How does a small protein grip a surface where greasy side chains sit beside charged and polar ones? That is the problem posed by this site on a LytTR family transcriptional regulator from Paenibacillus. Covering hydrocarbon is rewarding, but polar groups that lose their water need new partners.

Target sequence: MEYVSLLADHKGKTDVIQVKIADILYLSYIKTYRKVAFYTSDATYYFVGSKEHWTEVMNNSGGNFMDVDRHNSVNVMKVRRTETKPYYAYFEKFRRINELRCSMSARGYTDLEKELSVATKQQQKLVPILQ

Starting three-helix minibinder: SRDAEGERIFDEESARLRRAMRRRGVSRRVVNAAARILRQQLDANPGSPAEQRRFARRLVRQLVRALAQ

Folding the sequences together gives this model.
């Protein structure tokens, strides 16, 4: 299981915490903090740098993160639902009040759906084997 | 509703899948597709945590065999 070292506070007043890459749902660059926020189901973590840099770091460490708009990068493996107009990625199977979501551009949505459809096509090829 | 146990099973078994496929030189793209299939199959086959873990382990072996040659 791969980890990254992140801050629990955007002001840097706390210790660095080991966060499982698999727990990170999406990244968002927060302009007012000048930091990338790393969202999990339990907490938000922070570190300096660009969203593009951290997407590359995550993916070089075995993650599957994808840029979905100017500020956001989503963990494809954690996306459970999507929505159009406005375009959102959700990380839970069933709707819940105040559930986390990641906004996307129309192009980001199209790219994400294409990536998700690759898995569906592979599953279709495996149906005889999996029975 | 929230399914923390099912998510833990997915995370653990996808890590097992990823390690097994990496050992066999499987590309990152194929590994990611296999992990997505594991997710979809677990969602389609509800059961007790023990049943889901057994199903996931069997599926991981089948995916490695089918996609890692």
């Amino acid at each position: 299981m791969e980890y990254v070292s992140l801050l629990a506070d955007h002001k840097g007043k706390t210790d660095v915490i080991q966060v499982k890459i698999a727990d990170i749902l999406y990244l968002s660059y927060i302009k007012t903090y000048r930091k990338v926020a790393f969202y999990t189901s339990d907490a938000t973590y922070y570190f300096v740098g660009s969203k593009e840099h951290w997407t590359e770091v995550m993916n070089n460490s075995g993650g599957n993160f994808m840029d979905v708009d100017r500020h956001n990068s989503v963990n494809v493996m954690k996306v459970r639902r999507t929505e159009t107009k406005p375009y959102y990625a959700y990380f839970e199977k069933f709707r819940r009040i105040n559930e986390l979501r990641c906004s996307m551009s129309a192009r980001g949505y199209t790219d994400l759906e294409k990536e998700l459809s690759v898995a569906t096509k592979q599953q279709q090829k495996l149906v005889p084997i999996l029975q | 509703s929230r399914d923390a146990e099912g998510e833990r099973i997915f995370d653990e078994e996808s890590a097992r899948l990823r390690r097994a496929m990496r050992r066999r030189g499987v590309s990152r793209r194929v590994v990611n597709a296999a992990a997505r299939i594991l997710r979809q199959q677990l969602d389609a086959n509800p059961g007790s945590p023990a049943e889901q873990r057994r199903f996931a382990r069997r599926l991981v072996r089948q995916l490695v065999r089918a996609l890692a040659q």

All structures and outcomes here come from comparing computed models, and none is measured. Each design modifies the incumbent, the best binder so far, and its substitutions carry forward only if it takes over. Target residues are always introduced as the target's; all others are the binder's.

## Design 1: F10L and N32L

Problem: Are F10L and N32L favourable for binding?

Solution: No, they are predicted to be unfavourable. N32 in helix 2 rests against target N64, while F10 in helix 1 grazes target M77. The variant cannot be placed reliably, so contacts cannot tell us which leucine is responsible.

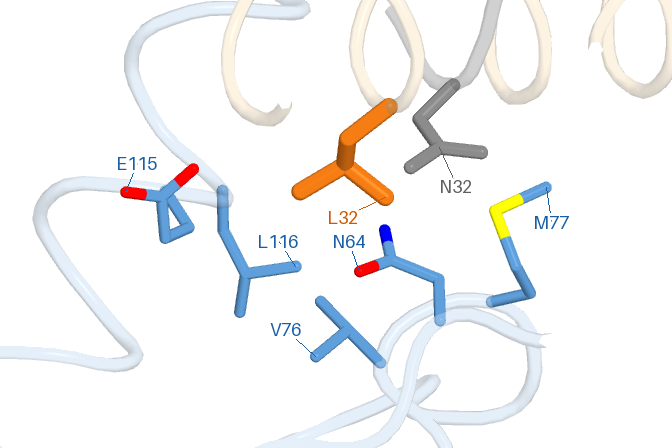
N32L near target N64, V76 and M77, with the old side chain gray, the new one orange and target residues blue. Dashes in these pictures mark polar contacts in a single prediction; the text goes by what most predictions agree on, which may be fewer bonds.

## Design 2: R28S and R39H

Problem: Is binding preserved, improved or reduced by R28S and R39H?

Solution: Predicted binding is reduced. These helix 2 arginines hydrogen-bond to the target backbone, R28 at target N59 and R39 at target M77. Shorter side chains may not reach, though the new binding geometry is uncertain.

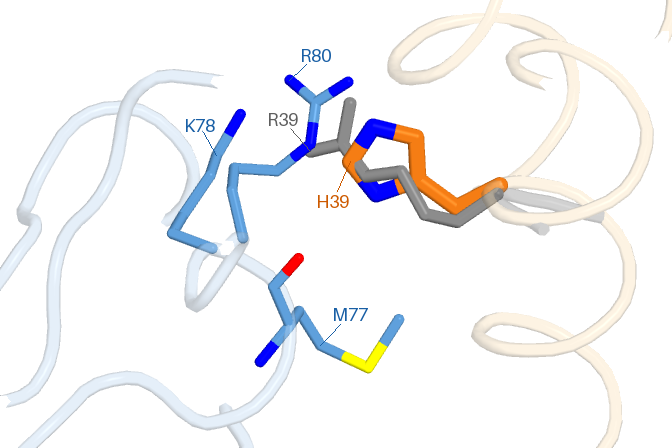
R39H beside target M77, K78 and R80.

## Design 3: A33L

Problem: Does A33L compromise binding?

Solution: No, it strengthens predicted binding and becomes the incumbent. Leucine in helix 2 meets the same target residues as alanine, V118, A119 and Q122, and probably fills the space between them better. Elsewhere, F10 settles against target M77, I37 reaches target A119, and Q40 bonds to the backbone of target L116.

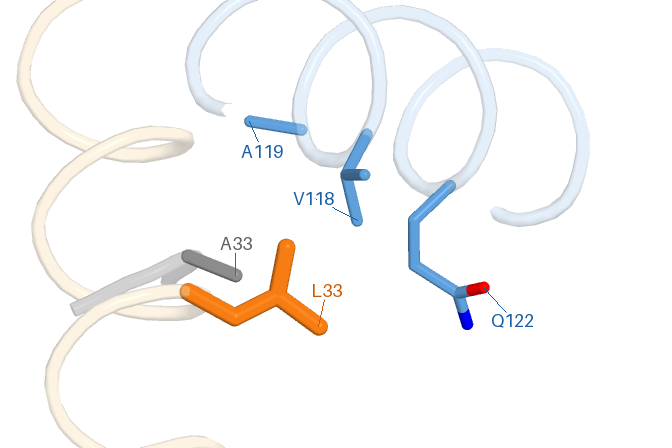
A33L beside target V118, A119 and Q122.

## Design 4: D11W

Problem: Could D11W be a favourable change?

Solution: No, it is predicted to be very unfavourable. D11 in helix 1 forms a salt bridge with target K78, despite the nearby negative charge of target D23. Tryptophan removes the charge and adds bulk; either could explain why no dependable binding mode emerges.

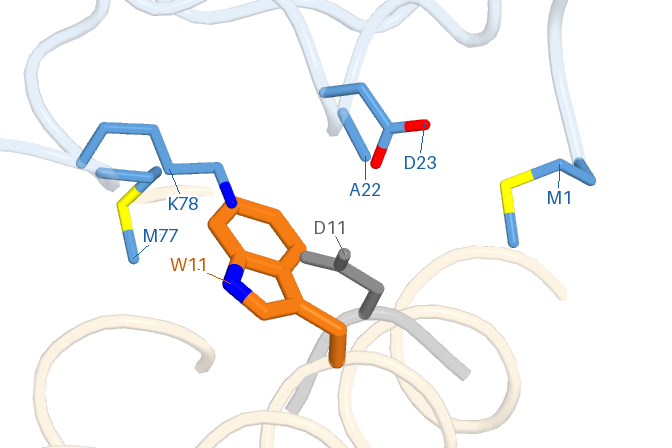
D11W beside target A22, D23 and K78.

## Design 5: R36L

Problem: Does R36L preserve, improve or reduce binding?

Solution: It greatly improves predicted binding and joins the incumbent. R36, midway along helix 2, hydrogen-bonds to the backbone of target V76 and V79, but lies among nonpolar side chains. Leucine gives up those bonds and nestles against target V76, M77, E115, L116 and A119. This largely greasy pocket apparently prefers hydrocarbon to a buried charge.

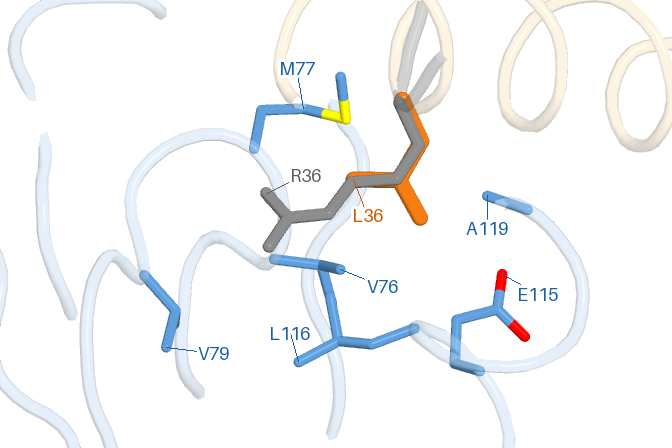
R36L among target V76, M77, L116 and A119.

## Design 6: L33M and L36R

Problem: Do L33M and L36R compromise binding?

Solution: Yes, predicted binding suffers badly. Methionine loses touch with target V118, and arginine with target V76 and E115. Undoing the earlier gain at position 36 could explain the drop, leaving methionine's own effect unknown.

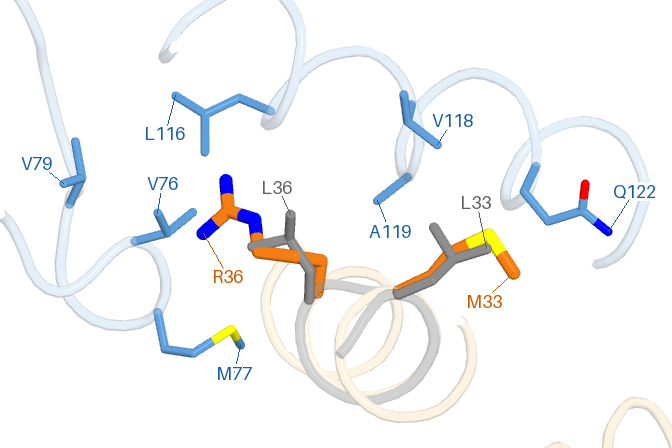
L36R and L33M among target V76, M77, V118 and A119.

## Design 7: D11A and D43V

Problem: Is pairing D11A with D43V favourable?

Solution: No, the prediction is strongly unfavourable. The pair removes the salt bridges from D11 to target K78 and from D43, in helix 2, to target R80. The binder has no clear placement afterwards, suggesting that one or both acids help anchor it.

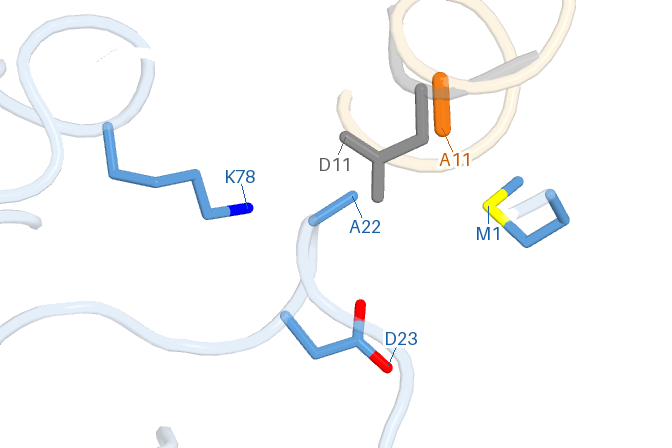
D11A beside target A22, D23 and K78.

## Design 8: A34G

Problem: Is binding preserved, improved or reduced following A34G?

Solution: It is predicted to be preserved, and the incumbent stays. Neither residue makes lasting contact with the target, and helix 2 seems to tolerate glycine's flexibility here.

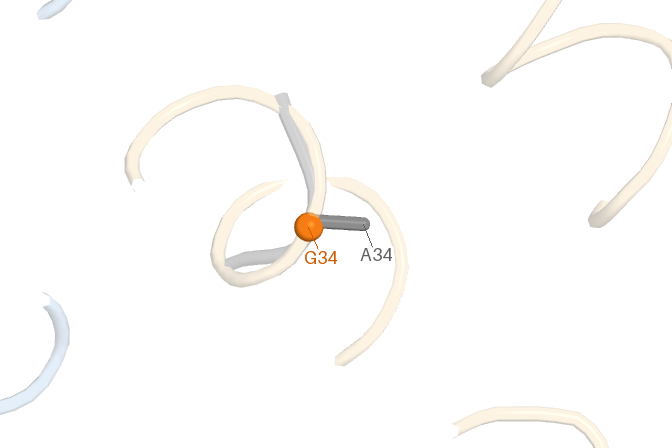
A34G, with no target residue close enough to draw.

## Design 9: E7Q and L36V

Problem: Do E7Q and L36V weaken the grip?

Solution: Yes, modelled binding is compromised. In helix 1, glutamine cannot keep E7's salt bridges with target K78 and R80. Valine, shorter than leucine, touches only target A119 in the pocket. Either loss could matter.

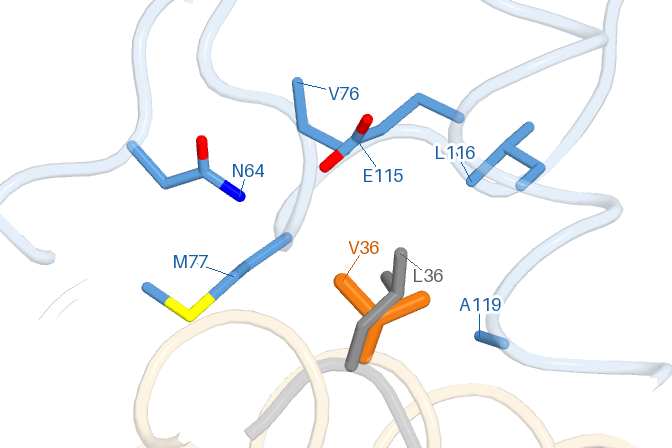
L36V among target V76, M77, L116 and A119.

## Design 10: S1N and Q62K

Problem: Are S1N and Q62K favourable?

Solution: They are predicted to be neutral, so neither is kept. Position 1 hardly engages the target either way. In helix 3, lysine still leans on target L130, while its backbone hydrogen bonding shifts from target I129 to target L130 and Q131, apparently an even trade.

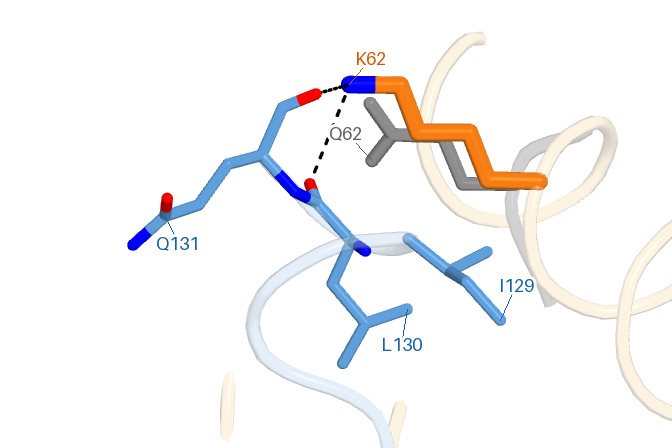
Q62K beside target I129, L130 and Q131.

## Design 11: A35P and Q62K

Problem: Do A35P and Q62K preserve, improve or reduce binding?

Solution: Predicted binding improves, and both enter the incumbent. Proline, like alanine, sits against target M77, while K62 touches target L130 and bonds to the backbone of target Q131. Q40 also gains packing against target A119 and T120.

Proline usually disturbs a helix, and might here adjust how helix 2 lies. Design 10 hints that it matters more than the lysine, but neither substitution is tested alone.

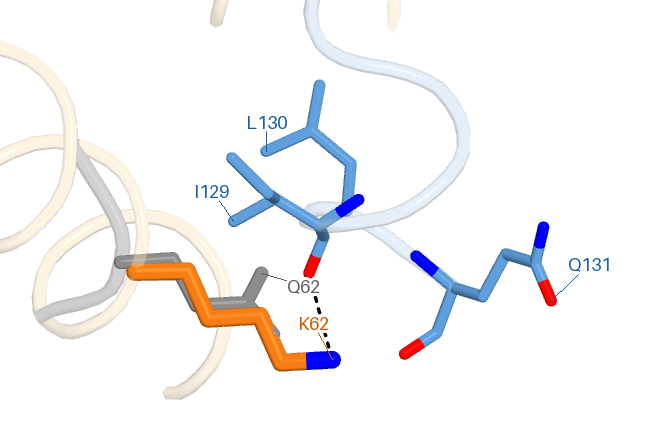
Q62K near target I129, L130 and Q131.

## Design 12: L33H

Problem: Does L33H compromise binding?

Solution: Yes, according to the prediction. Histidine keeps contact with target V118 and A119 and adds hydrogen bonds to target E115, Q122 and the A119 backbone, but N32, I37 and Q40 each lose packing. The new bonds may not repay the cost of fitting a polar ring where leucine sat.

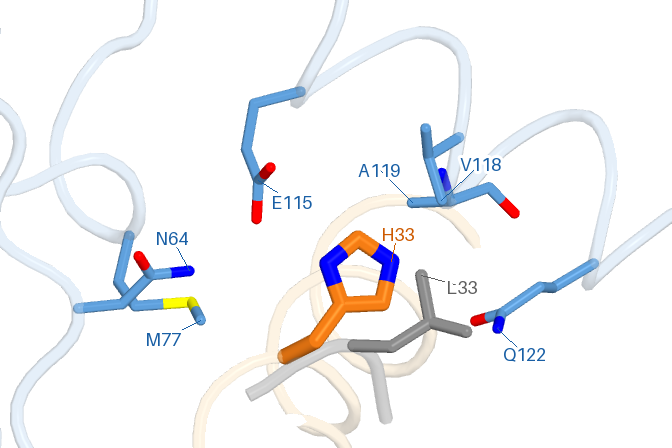
L33H among target E115, V118, A119 and Q122.

## Design 13: E7S and L67Y

Problem: Would E7S with L67Y be favourable?

Solution: No, predicted binding is far weaker. Tyrosine in helix 3 stays against target L126 and hydrogen-bonds to target Q122, while serine forfeits the salt bridges to target K78 and R80. The lost charge is a plausible cause, although E7 is never changed alone.

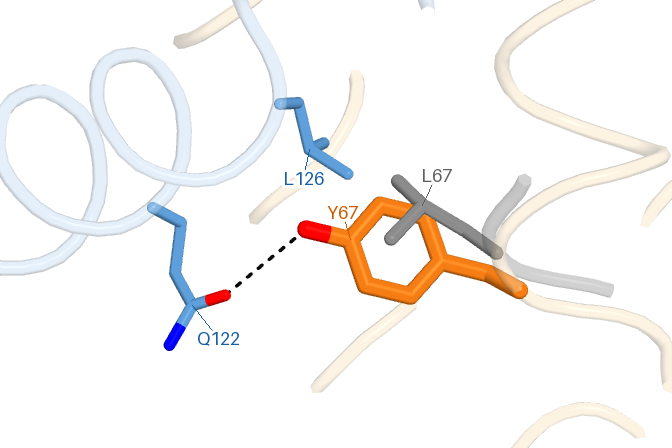
L67Y beside target Q122 and L126.

## Design 14: Q40F

Problem: Is binding preserved, improved or reduced after Q40F?

Solution: Modelled binding is preserved, leaving the incumbent in place. Phenylalanine in helix 2 still touches target A119 and T120, and exchanges a hydrogen bond to the latter for packing against target Q123. The effects seem to cancel.

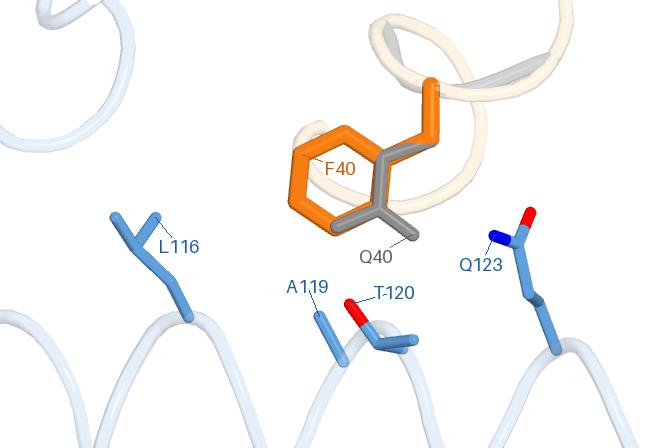
Q40F beside target A119, T120 and Q123.

## Design 15: L36Y

Problem: Is binding compromised by L36Y?

Solution: Yes, severely so in the prediction. Tyrosine touches target L116 and A119 but loses leucine's hold on target V76 and M77. I37 and Q40 also slip off target A119, suggesting that the ring is too large for the pocket.

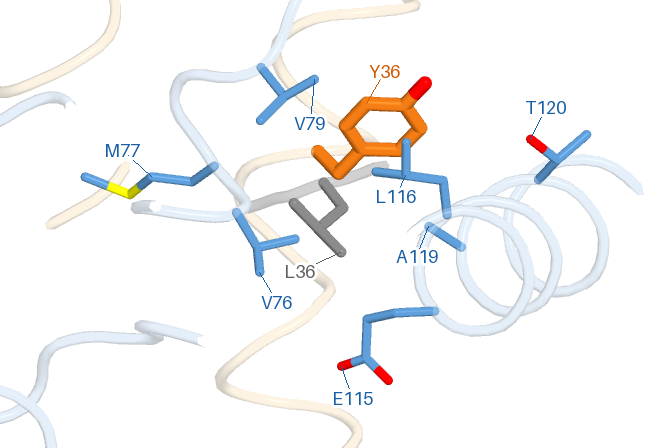
L36Y among target V76, M77, L116 and A119.

## Design 16: R2E and I37V

Problem: Are R2E and I37V favourable changes?

Solution: No, the computed effect is unfavourable. Position 2, in the opening loop, has no stable contact before or after. I37 in helix 2 spans target A119, Q122 and Q123, whereas valine reaches only the last. Lost packing seems the likelier cause, though the charge reversal may contribute.

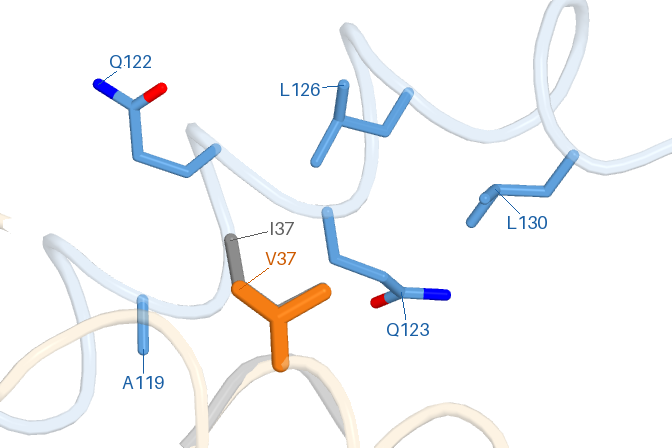
I37V beside target A119, Q122 and Q123.

## Design 17: R58T

Problem: Does R58T preserve, improve or reduce binding?

Solution: It preserves predicted binding and is not kept. Neither side chain at this helix 3 position engages the target consistently, so there is probably little to lose.

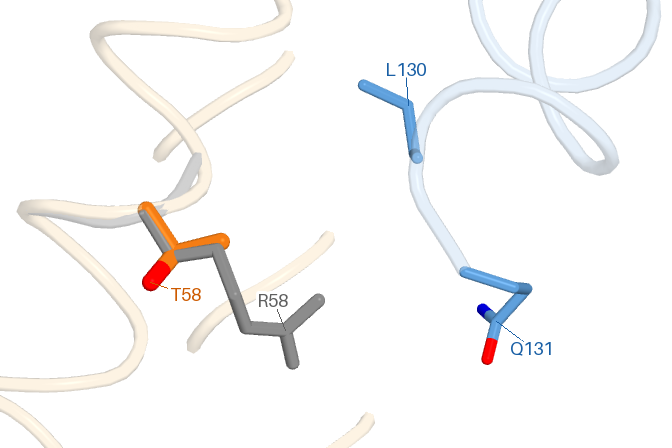
R58T near target L130 and Q131.

## Design 18: R2Y and Q40R

Problem: Do R2Y and Q40R compromise binding?

Solution: No, they strengthen predicted binding, and both join the incumbent. Where R2 had no regular partner, tyrosine lies against target S41 and E92, with a backbone hydrogen bond to the latter. R40 retains glutamine's bond to target T120, adds one to the backbone of target L116, and touches target Q123. Either substitution, or both, could supply the gain.

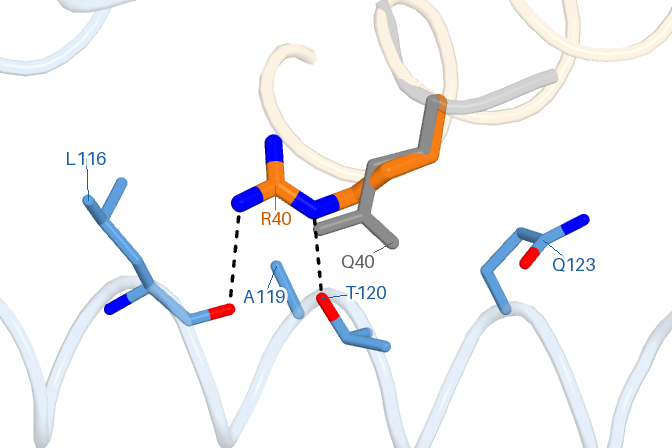
Q40R among target L116, A119, T120 and Q123.

## Design 19: R58H

Problem: Is R58H favourable?

Solution: It is predicted to be neither favourable nor harmful, and the incumbent stands. R58 now hydrogen-bonds to the backbone of target Q131. Histidine bonds to the backbone of target L130 and Q131, but K62 loses its contacts with both, perhaps offsetting any benefit.

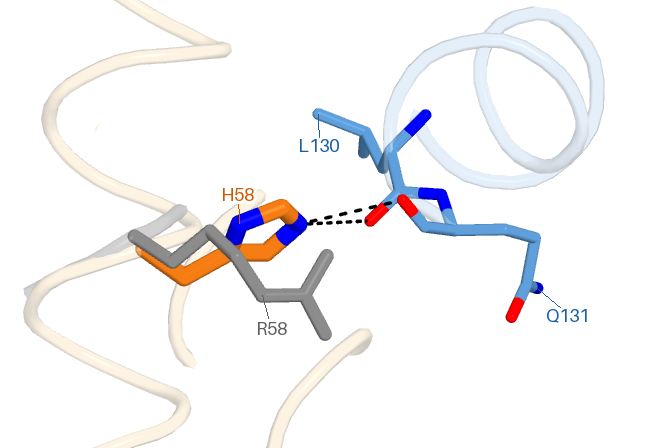
R58H beside target L130 and Q131.

## What this target wants

The best binder is design 18, which carries R2Y, A33L, A35P, R36L, Q40R and Q62K. It is predicted to bind far better than the start, with a confidently modelled interface.

Final sequence: SYDAEGERIFDEESARLRRAMRRRGVSRRVVNLAPLILRRQLDANPGSPAEQRRFARRLVRKLVRALAQ

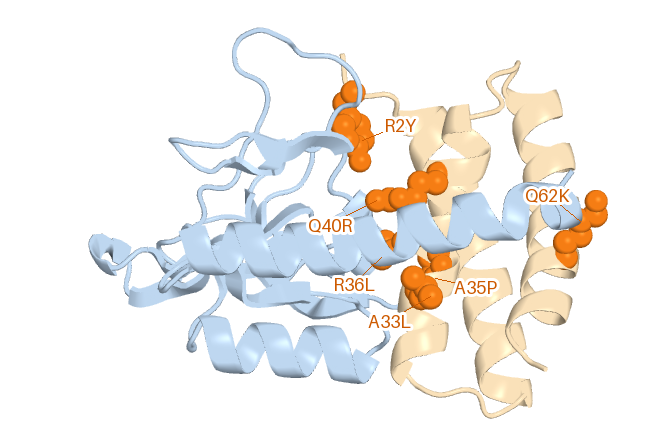
The final complex, with the target pale blue, the binder pale orange and side chains that differ from the start as orange spheres.

The predictions favour an aliphatic core on helix 2. The clearest preference is for leucine at 36, against target V76, M77 and A119, followed by leucine at 33 beside target V118. Isoleucine at 37 is probably worth keeping.

Around that core, they favour retaining the acids at 7, 11 and 43, which face target K78 and R80, although most of this evidence comes from paired substitutions. P35 with K62, and Y2 with R40, are likewise supported only as pairs. Positions 34 and 58 tolerate the replacements tried.

The models argue against arginine or tyrosine at 36, histidine at 33 and tryptophan at 11. Less directly, they also discourage trimming 36 or 37 to valine, or removing both of the backbone-binding arginines at 28 and 39.